Interviewer: The target is a RICIN domain-containing protein from Phenylobacterium sp.

Target sequence: MPPDQRVRFISYLNPNLALGRDGAKTVIRNLNESGLVWIRRDRGPGAFSLLHETDNYGLFWSGKGDPLGLCPFNPDDREQYCTADLLGAGRWPWFALNNHDHSHVADVDHSGTTSGTNVIAWTWYSSAQPEDNQVWRMENV

Starting minibinder: LKLNFEGSREDALASLDKALKKYEGLSLSDFSEKQVDALYRKAGMDYMSAEQNGEEFTAEDFRKIVKAVLEYV

The two are predicted to dock like this:
Amino acid sequence: MPPDQRVRFISYLNPNLALGRDGAKTVIRNLNESGLVWIRRDRGPGAFSLLHETDNYGLFWSGKGDPLGLCPFNPDDREQYCTADLLGAGRWPWFALNNHDHSHVADVDHSGTTSGTNVIAWTWYSSAQPEDNQVWRMENV
Amino acid sequence: LKLNFEGSREDALASLDKALKKYEGLSLSDFSEKQVDALYRKAGMDYMSAEQNGEEFTAEDFRKIVKAVLEYV
């Protein structure tokens, strides 16, 4: 089994912001704030879970329009699985962060650019490509 | 081992096909559509991580991915 990786997810919309948490929900945060590190854990080919470094709670896909959640980690809960849609074609290494069946992406709500803006589960705004507020880059820490 | 993820998905798959033939004696035609998608996603994310760390993506790294994907049904 491949080792866990300590990572951050940088927002394409504003690269000074990264995926973090506010209690039991996900928000974007400034890079100089705490709470931005996730443990990326392999869940089979092409899928992974994200555990928050502070308490090992798992990132949880709560439903369309809702902020992504955090709850006690369960390795068998598909609602705690993520995948990545690689964007290629001049967007490498940027990607859309998806749930297990690609029905939803992690979306910076209303394209907010301030710390504390919710990151929600949403669909792509266009059929061809995700919008900038749905695009992320992974960096190892 | 060099893979091409900076182009289209088709370019990435062609790159993966060459690596499969060279290092595993396989081709993409040995994989289901679901397995090809898993290979693309997993190899892409692992290659991305290696590039970011200034590390080589090795034939051993690739072999492990291929083994896991072949077991994926």
């Amino acid at each position: 089994m491949p080792p866990d990786q300590r990572v951050r997810f940088i927002s394409y919309l504003n690269p000074n912001l990264a995926l973090g948490r506010d209690g039991a929900k996900t928000v974007i945060r400034n890079l100089n704030e705490s709470g931005l590190v996730w443990i990326r854990r392999d869940r089979g080919p092409g899928a992974f879970s994200l555990l928050h470094e502070t308490d090992n709670y798992g990132l949880f896909w709560s439903g369309k329009g809702d902020p992504l959640g955090l709850c006690p980690f369960n390795p068998d809960d598909r609602e705690q699985y993520c995948t990545a849609d690689l964007l290629g074609a001049g967007r490498w290494p940027w990607f859309a962060l998806n749930n297990h069946d690609h029905s939803h992406v992690a979306d910076v709500d209303h394209s907010g650019t301030t710390s504390g803006t919710n990151v929600i589960a949403w669909t792509w705004y266009s059929s061809a490509q995700p919008e900038d507020n749905q695009v992320w880059r992974m960096e190892n820490v | 081992l060099k893979l091409n993820f900076e182009g289209s998905r088709e370019d990435a798959l062609a790159s993966l096909d060459k690596a499969l033939k060279k290092y595993e004696g396989l081709s993409l035609s040995d994989f289901s559509e679901k397995q090809v998608d898993a290979l693309y996603r997993k190899a892409g994310m692992d290659y991305m991580s290696a590039e970011q760390n200034g590390e080589e993506f090795t034939a051993e790294d690739f072999r492990k991915i291929v083994k896991a994907v072949l077991e994926y049904v």

Designer: All structures and changes in binding here are predicted, not measured.

Interviewer: With M48→S in the binder's second helix, is binding tightened or loosened?

Designer: Greatly loosened, by the look of the prediction. Methionine lies against target W92, P93 and F95, whereas serine yields no reliable pose. A small polar group probably cannot cover that hydrophobic patch.

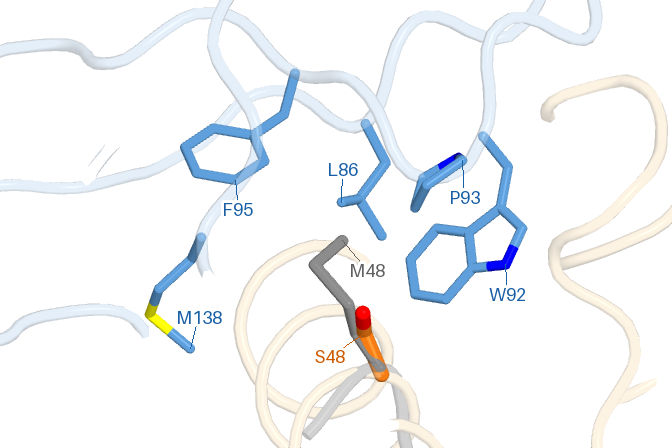
M48→S near target W92, P93 and F95, with old side chains gray, new ones orange and target residues blue. In every panel, a dashed line is a polar contact in that particular model; the discussion ignores those that don't recur across predictions.

Interviewer: Should M48→A go into affinity maturation?

Designer: No, it is predicted to undermine binding. Alanine keeps target W92 but loses P93 and F95, suggesting that this position needs reach as well as nonpolar character.

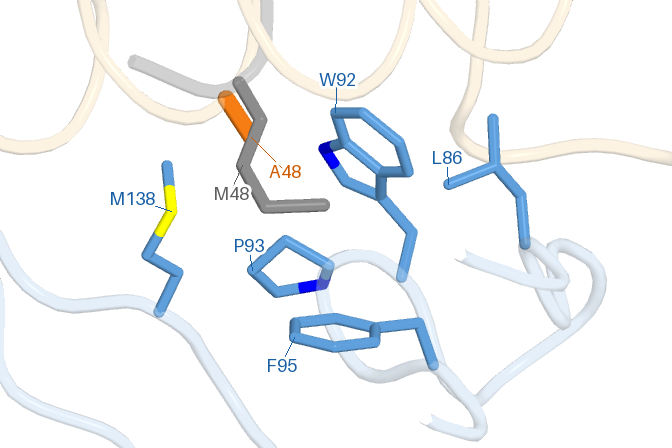
M48→A near target W92, P93 and F95.

Interviewer: Does A38→L improve binding, or is it a liability?

Designer: Neither, it is modelled as neutral. Both side chains in helix 2 touch target P45. Binder K42 gains P45 while binder M45 loses target F95. The incumbent, the best design so far, remains the starting sequence.

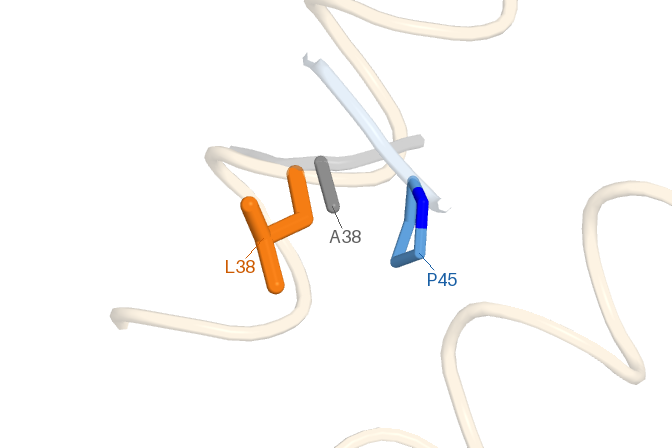
A38→L beside target P45.

Interviewer: Does M48→Y tighten or loosen binding?

Designer: It loosens predicted binding, and no dependable pose emerges. A rigid ring may fit target W92, P93 and F95 less well than flexible methionine.

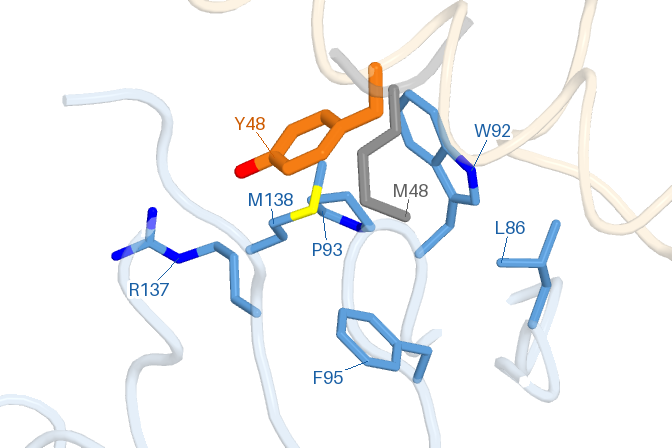
M48→Y near target W92, P93 and F95.

Interviewer: Should G44→A/S49→D, both in helix 2, go forward?

Designer: Yes, this candidate boosts predicted binding and becomes the incumbent. Glycine only grazes target L86 and W92, while alanine's methyl rests against both. Serine hydrogen-bonds to target Q5 and N140; aspartate keeps N140 and forms a salt bridge with target R40. Either mutation could be responsible.

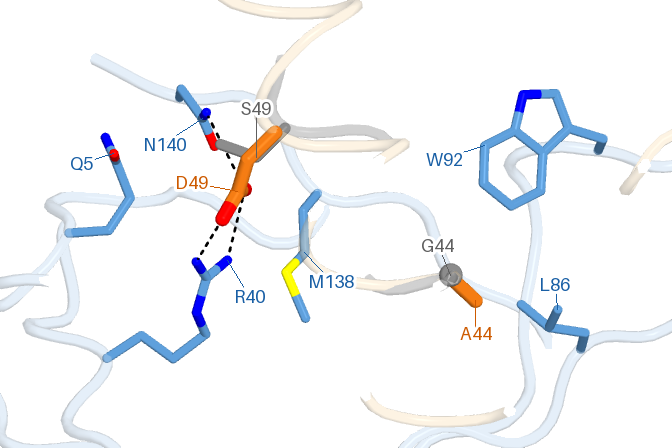
G44→A/S49→D near target R40, L86, W92 and N140.

Interviewer: Is I65→V an improvement or a liability?

Designer: A predicted improvement, so it joins the incumbent. Neither residue, in helix 3, steadily touches the target. Binder Y72 replaces binder V69 and V73 against target P45, but that does not clearly explain the gain.

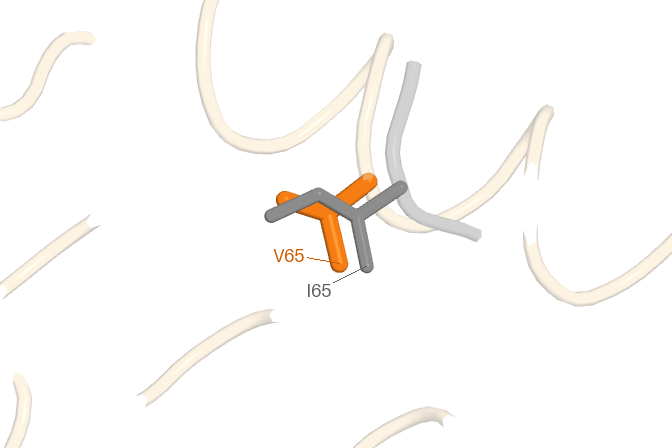
I65→V, with no target residue close enough to draw.

Interviewer: With M45→N/Q52→E, is binding tighter or looser?

Designer: Far looser in the model, with no trustworthy pose. In helix 2, methionine contacts target R40, F48 and M138, and glutamine hydrogen-bonds to the backbone of target M138 and N140. Asparagine is shorter and polar, and glutamate lacks glutamine's hydrogen-bond donor, so either could hurt.

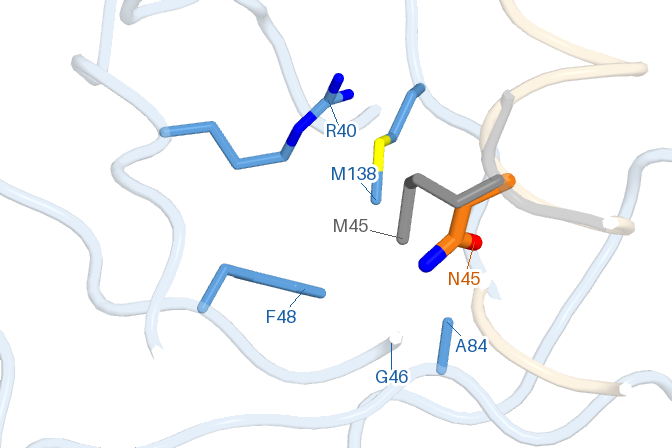
M45→N, laid onto the incumbent's pose, near target R40, F48 and M138.

Interviewer: Does Y40→F/K42→M belong in affinity maturation?

Designer: No, predicted binding falls sharply. These helix 2 positions keep target L86 and P45 respectively, and methionine adds G46. However, binder R41 loses its salt bridge to target D85 and its hydrogen bond to H102, which may be the real cost.

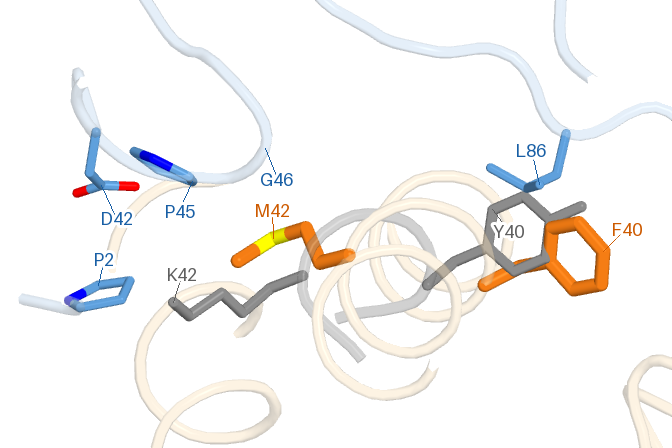
Y40→F/K42→M near target P45, G46 and L86.

Interviewer: Does R41→D/K42→H help or harm?

Designer: It is modelled as a severe liability, without a credible pose. The arginine in helix 2 pairs with target D85 and hydrogen-bonds to H102 and the A84 backbone, while the lysine touches P45. Aspartate would plausibly repel D85, though histidine may share the blame.

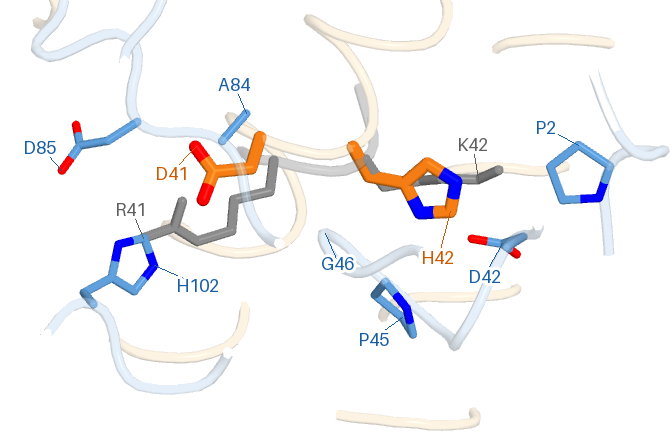
R41→D/K42→H near target P45, A84, D85 and H102.

Interviewer: Is binding tightened or loosened by M48→R?

Designer: Greatly loosened, the prediction says, and the pose becomes uncertain. Arginine is long and flexible too, but it brings a charge where methionine covers target W92 and P93, which likely suits that nonpolar surface poorly.

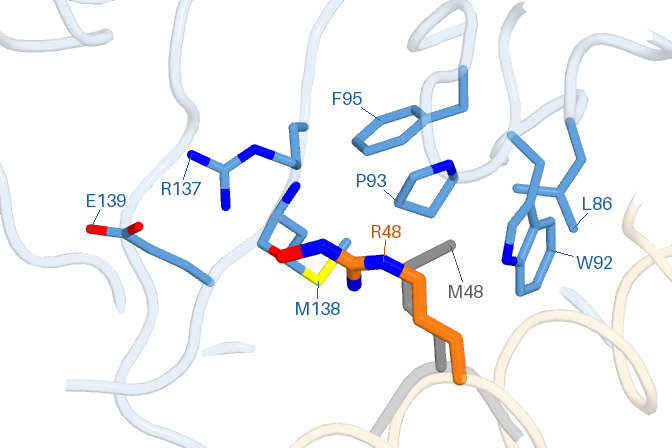
M48→R near target W92 and P93.

Interviewer: Should E6→R/R41→M be taken forward?

Designer: No, it is expected to weaken binding. Binder loop position 6 keeps target W92 but loses its backbone hydrogen bond with G90. Methionine at 41 only touches target A84, giving up the D85 salt bridge and the hydrogen bonds. Those polar links probably matter, though the two mutations cannot be separated.

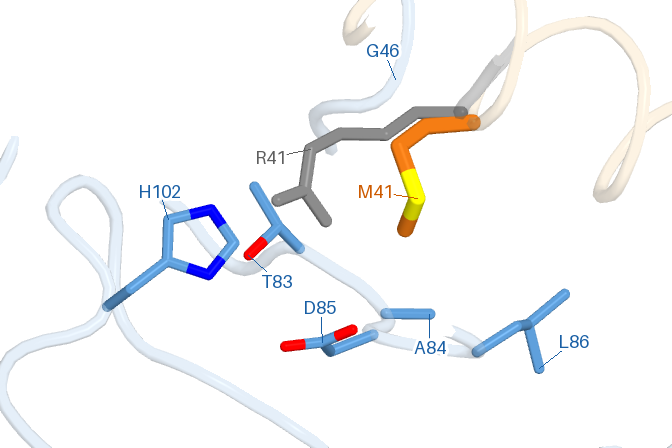
R41→M near target A84, D85 and H102.

Interviewer: Is F5→E/G7→Y a gain or a liability?

Designer: A large predicted liability. In the same loop, phenylalanine rests on target L86 and W92, while glutamate finds no steady partner. Position 7 only brushes the target either way. Binder R41 also loses target D85, so the disturbance seems to spread beyond the loop.

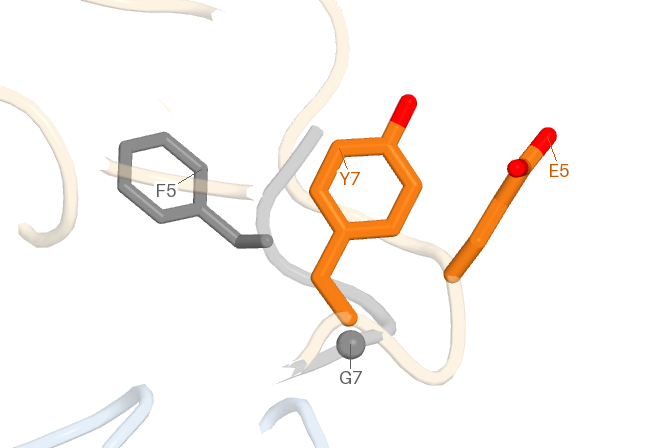
F5→E/G7→Y, with the old binder laid onto the new pose and no target residue close enough to draw.

Interviewer: With E6→V/M48→E, does binding tighten or loosen?

Designer: The prediction is far looser, with no settled pose. The incumbent's E6 contacts target G90 and W92, and its M48 covers W92 and P93. A charge at 48 is a likely culprit given the arginine candidate, but valine's part is unknown.

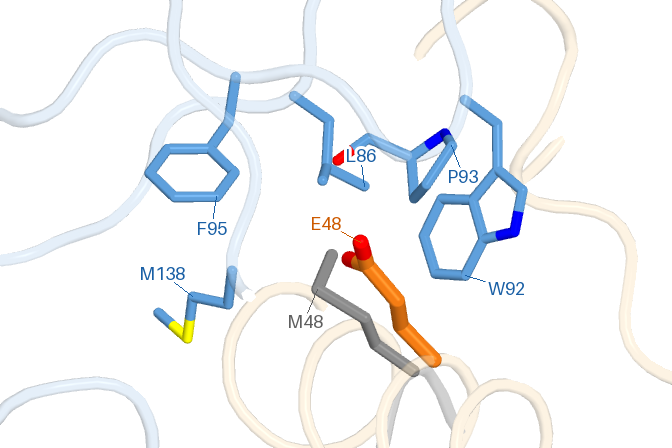
M48→E, laid onto the incumbent's pose, near target W92 and P93.

Interviewer: Should A38→E go into affinity maturation?

Designer: Yes, it raises predicted binding, and this candidate is the new incumbent. Glutamate touches target P45 as alanine does, with no new salt bridge. Binder V69 regains P45 and binder Y72 adds target G44. That end may seat better, though why glutamate helps where leucine does not is unclear.

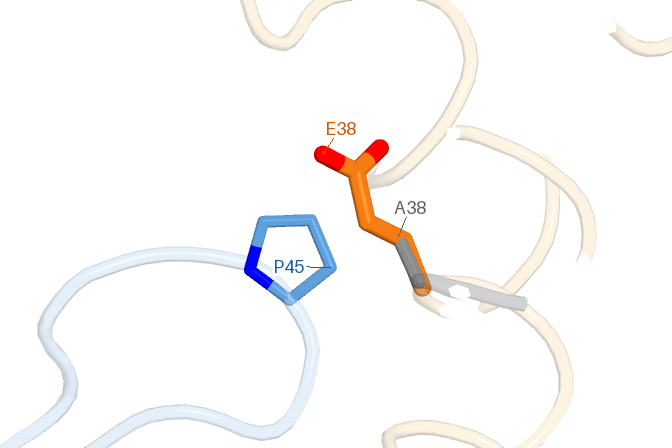
A38→E beside target P45.

Interviewer: Does D49→L improve binding, or is it a liability?

Designer: It is computed to be a major liability. Leucine touches target M138 but gives up the R40 salt bridge and N140 hydrogen bond, and binder M45 loses target R40 and F48. This spot appears to want a polar partner.

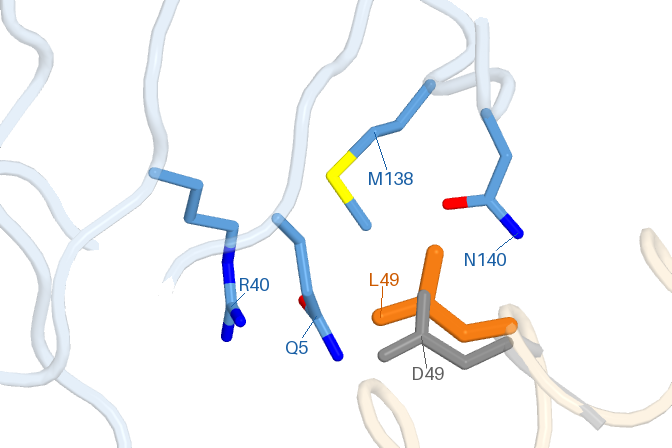
D49→L near target R40, M138 and N140.

Interviewer: Does K42→L/Y72→S tighten or loosen the complex?

Designer: It loosens it greatly in the model. Both positions still touch target P45, but serine, in the binder's tail, loses G44. Binder V69 leaves P45, and binder D49 loses its hydrogen bond to target N140. Every candidate replacing K42 fares badly, but each carries a second mutation.

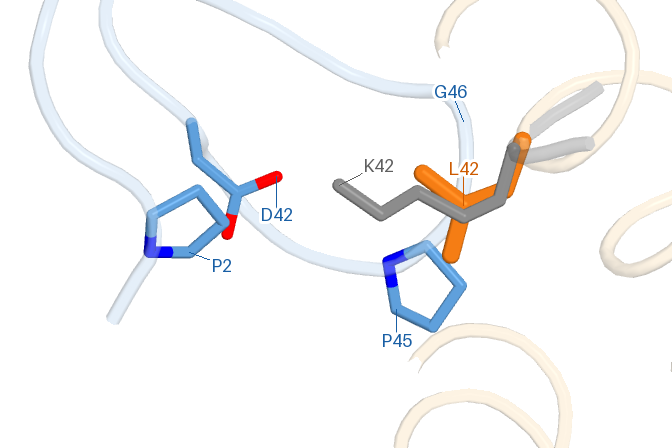
K42→L near target D42, P45 and G46.

Interviewer: Is F5→T one to carry forward?

Designer: No, it severely undermines predicted binding. Threonine keeps target W92 but loses L86, and binder E6 slips off W92. This single mutation suggests that a large hydrophobic side chain is needed to span both.

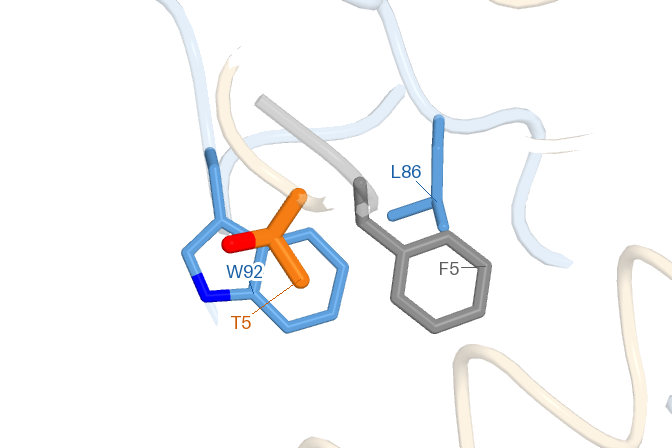
F5→T near target L86 and W92.

Interviewer: Does N53→V/Y72→W help or harm?

Designer: It harms predicted binding. Position 53, in helix 2, only skims target N140 either way. Tryptophan extends tyrosine's contacts with target G44 and P45 to D42 and R43, and binder K42 gains a salt bridge with target D42. The added contacts leave the decline unexplained.

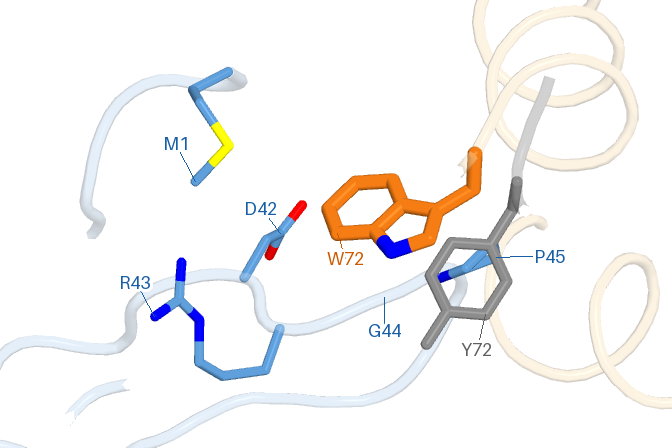
Y72→W near target D42, R43, G44 and P45.

Interviewer: With Y47→S, is binding tightened or loosened?

Designer: Loosened, by the look of the model. Serine still touches target W92, but binder A44 loses W92 and binder D49 loses target N140. The tyrosine ring may help hold helix 2 in place.

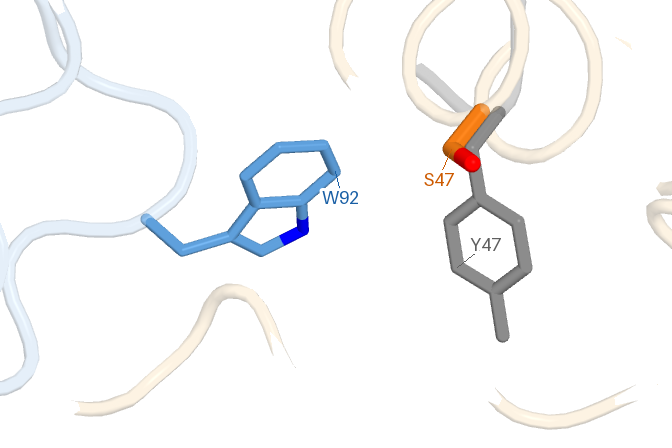
Y47→S beside target W92.

Interviewer: Which design comes out best overall?

Designer: The incumbent carrying A38→E/G44→A/S49→D/I65→V. It is predicted to bind far better than the start, with a confidently modelled interface.

Final sequence: LKLNFEGSREDALASLDKALKKYEGLSLSDFSEKQVDELYRKAAMDYMDAEQNGEEFTAEDFRKVVKAVLEYV

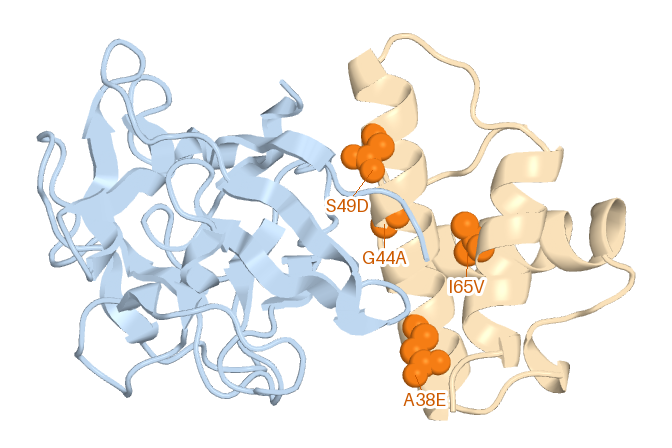
The final complex, with the target pale blue, the binder pale orange and the side chains changed from the start as orange spheres.

Interviewer: What does this target want from a binder?

Designer: The predictions favor hydrophobic cover over target L86, W92 and P93, from binder F5, Y47 and especially M48, where smaller, aromatic and charged replacements all do worse.

They also favor complementary charges, with binder R41 facing target D85 and binder D49 facing target R40. The best design keeps binder M45 against target F48, binder Q52 bonding to the target's backbone, and binder A44 on L86 and W92, though their separate contributions are unresolved. Around target P45, it has binder E38, K42 and Y72, while V65 helps without steady target contact.

The models argue against shrinking binder positions 5, 47 or 48, making 41 or 49 nonpolar, and assuming that more contacts mean tighter binding.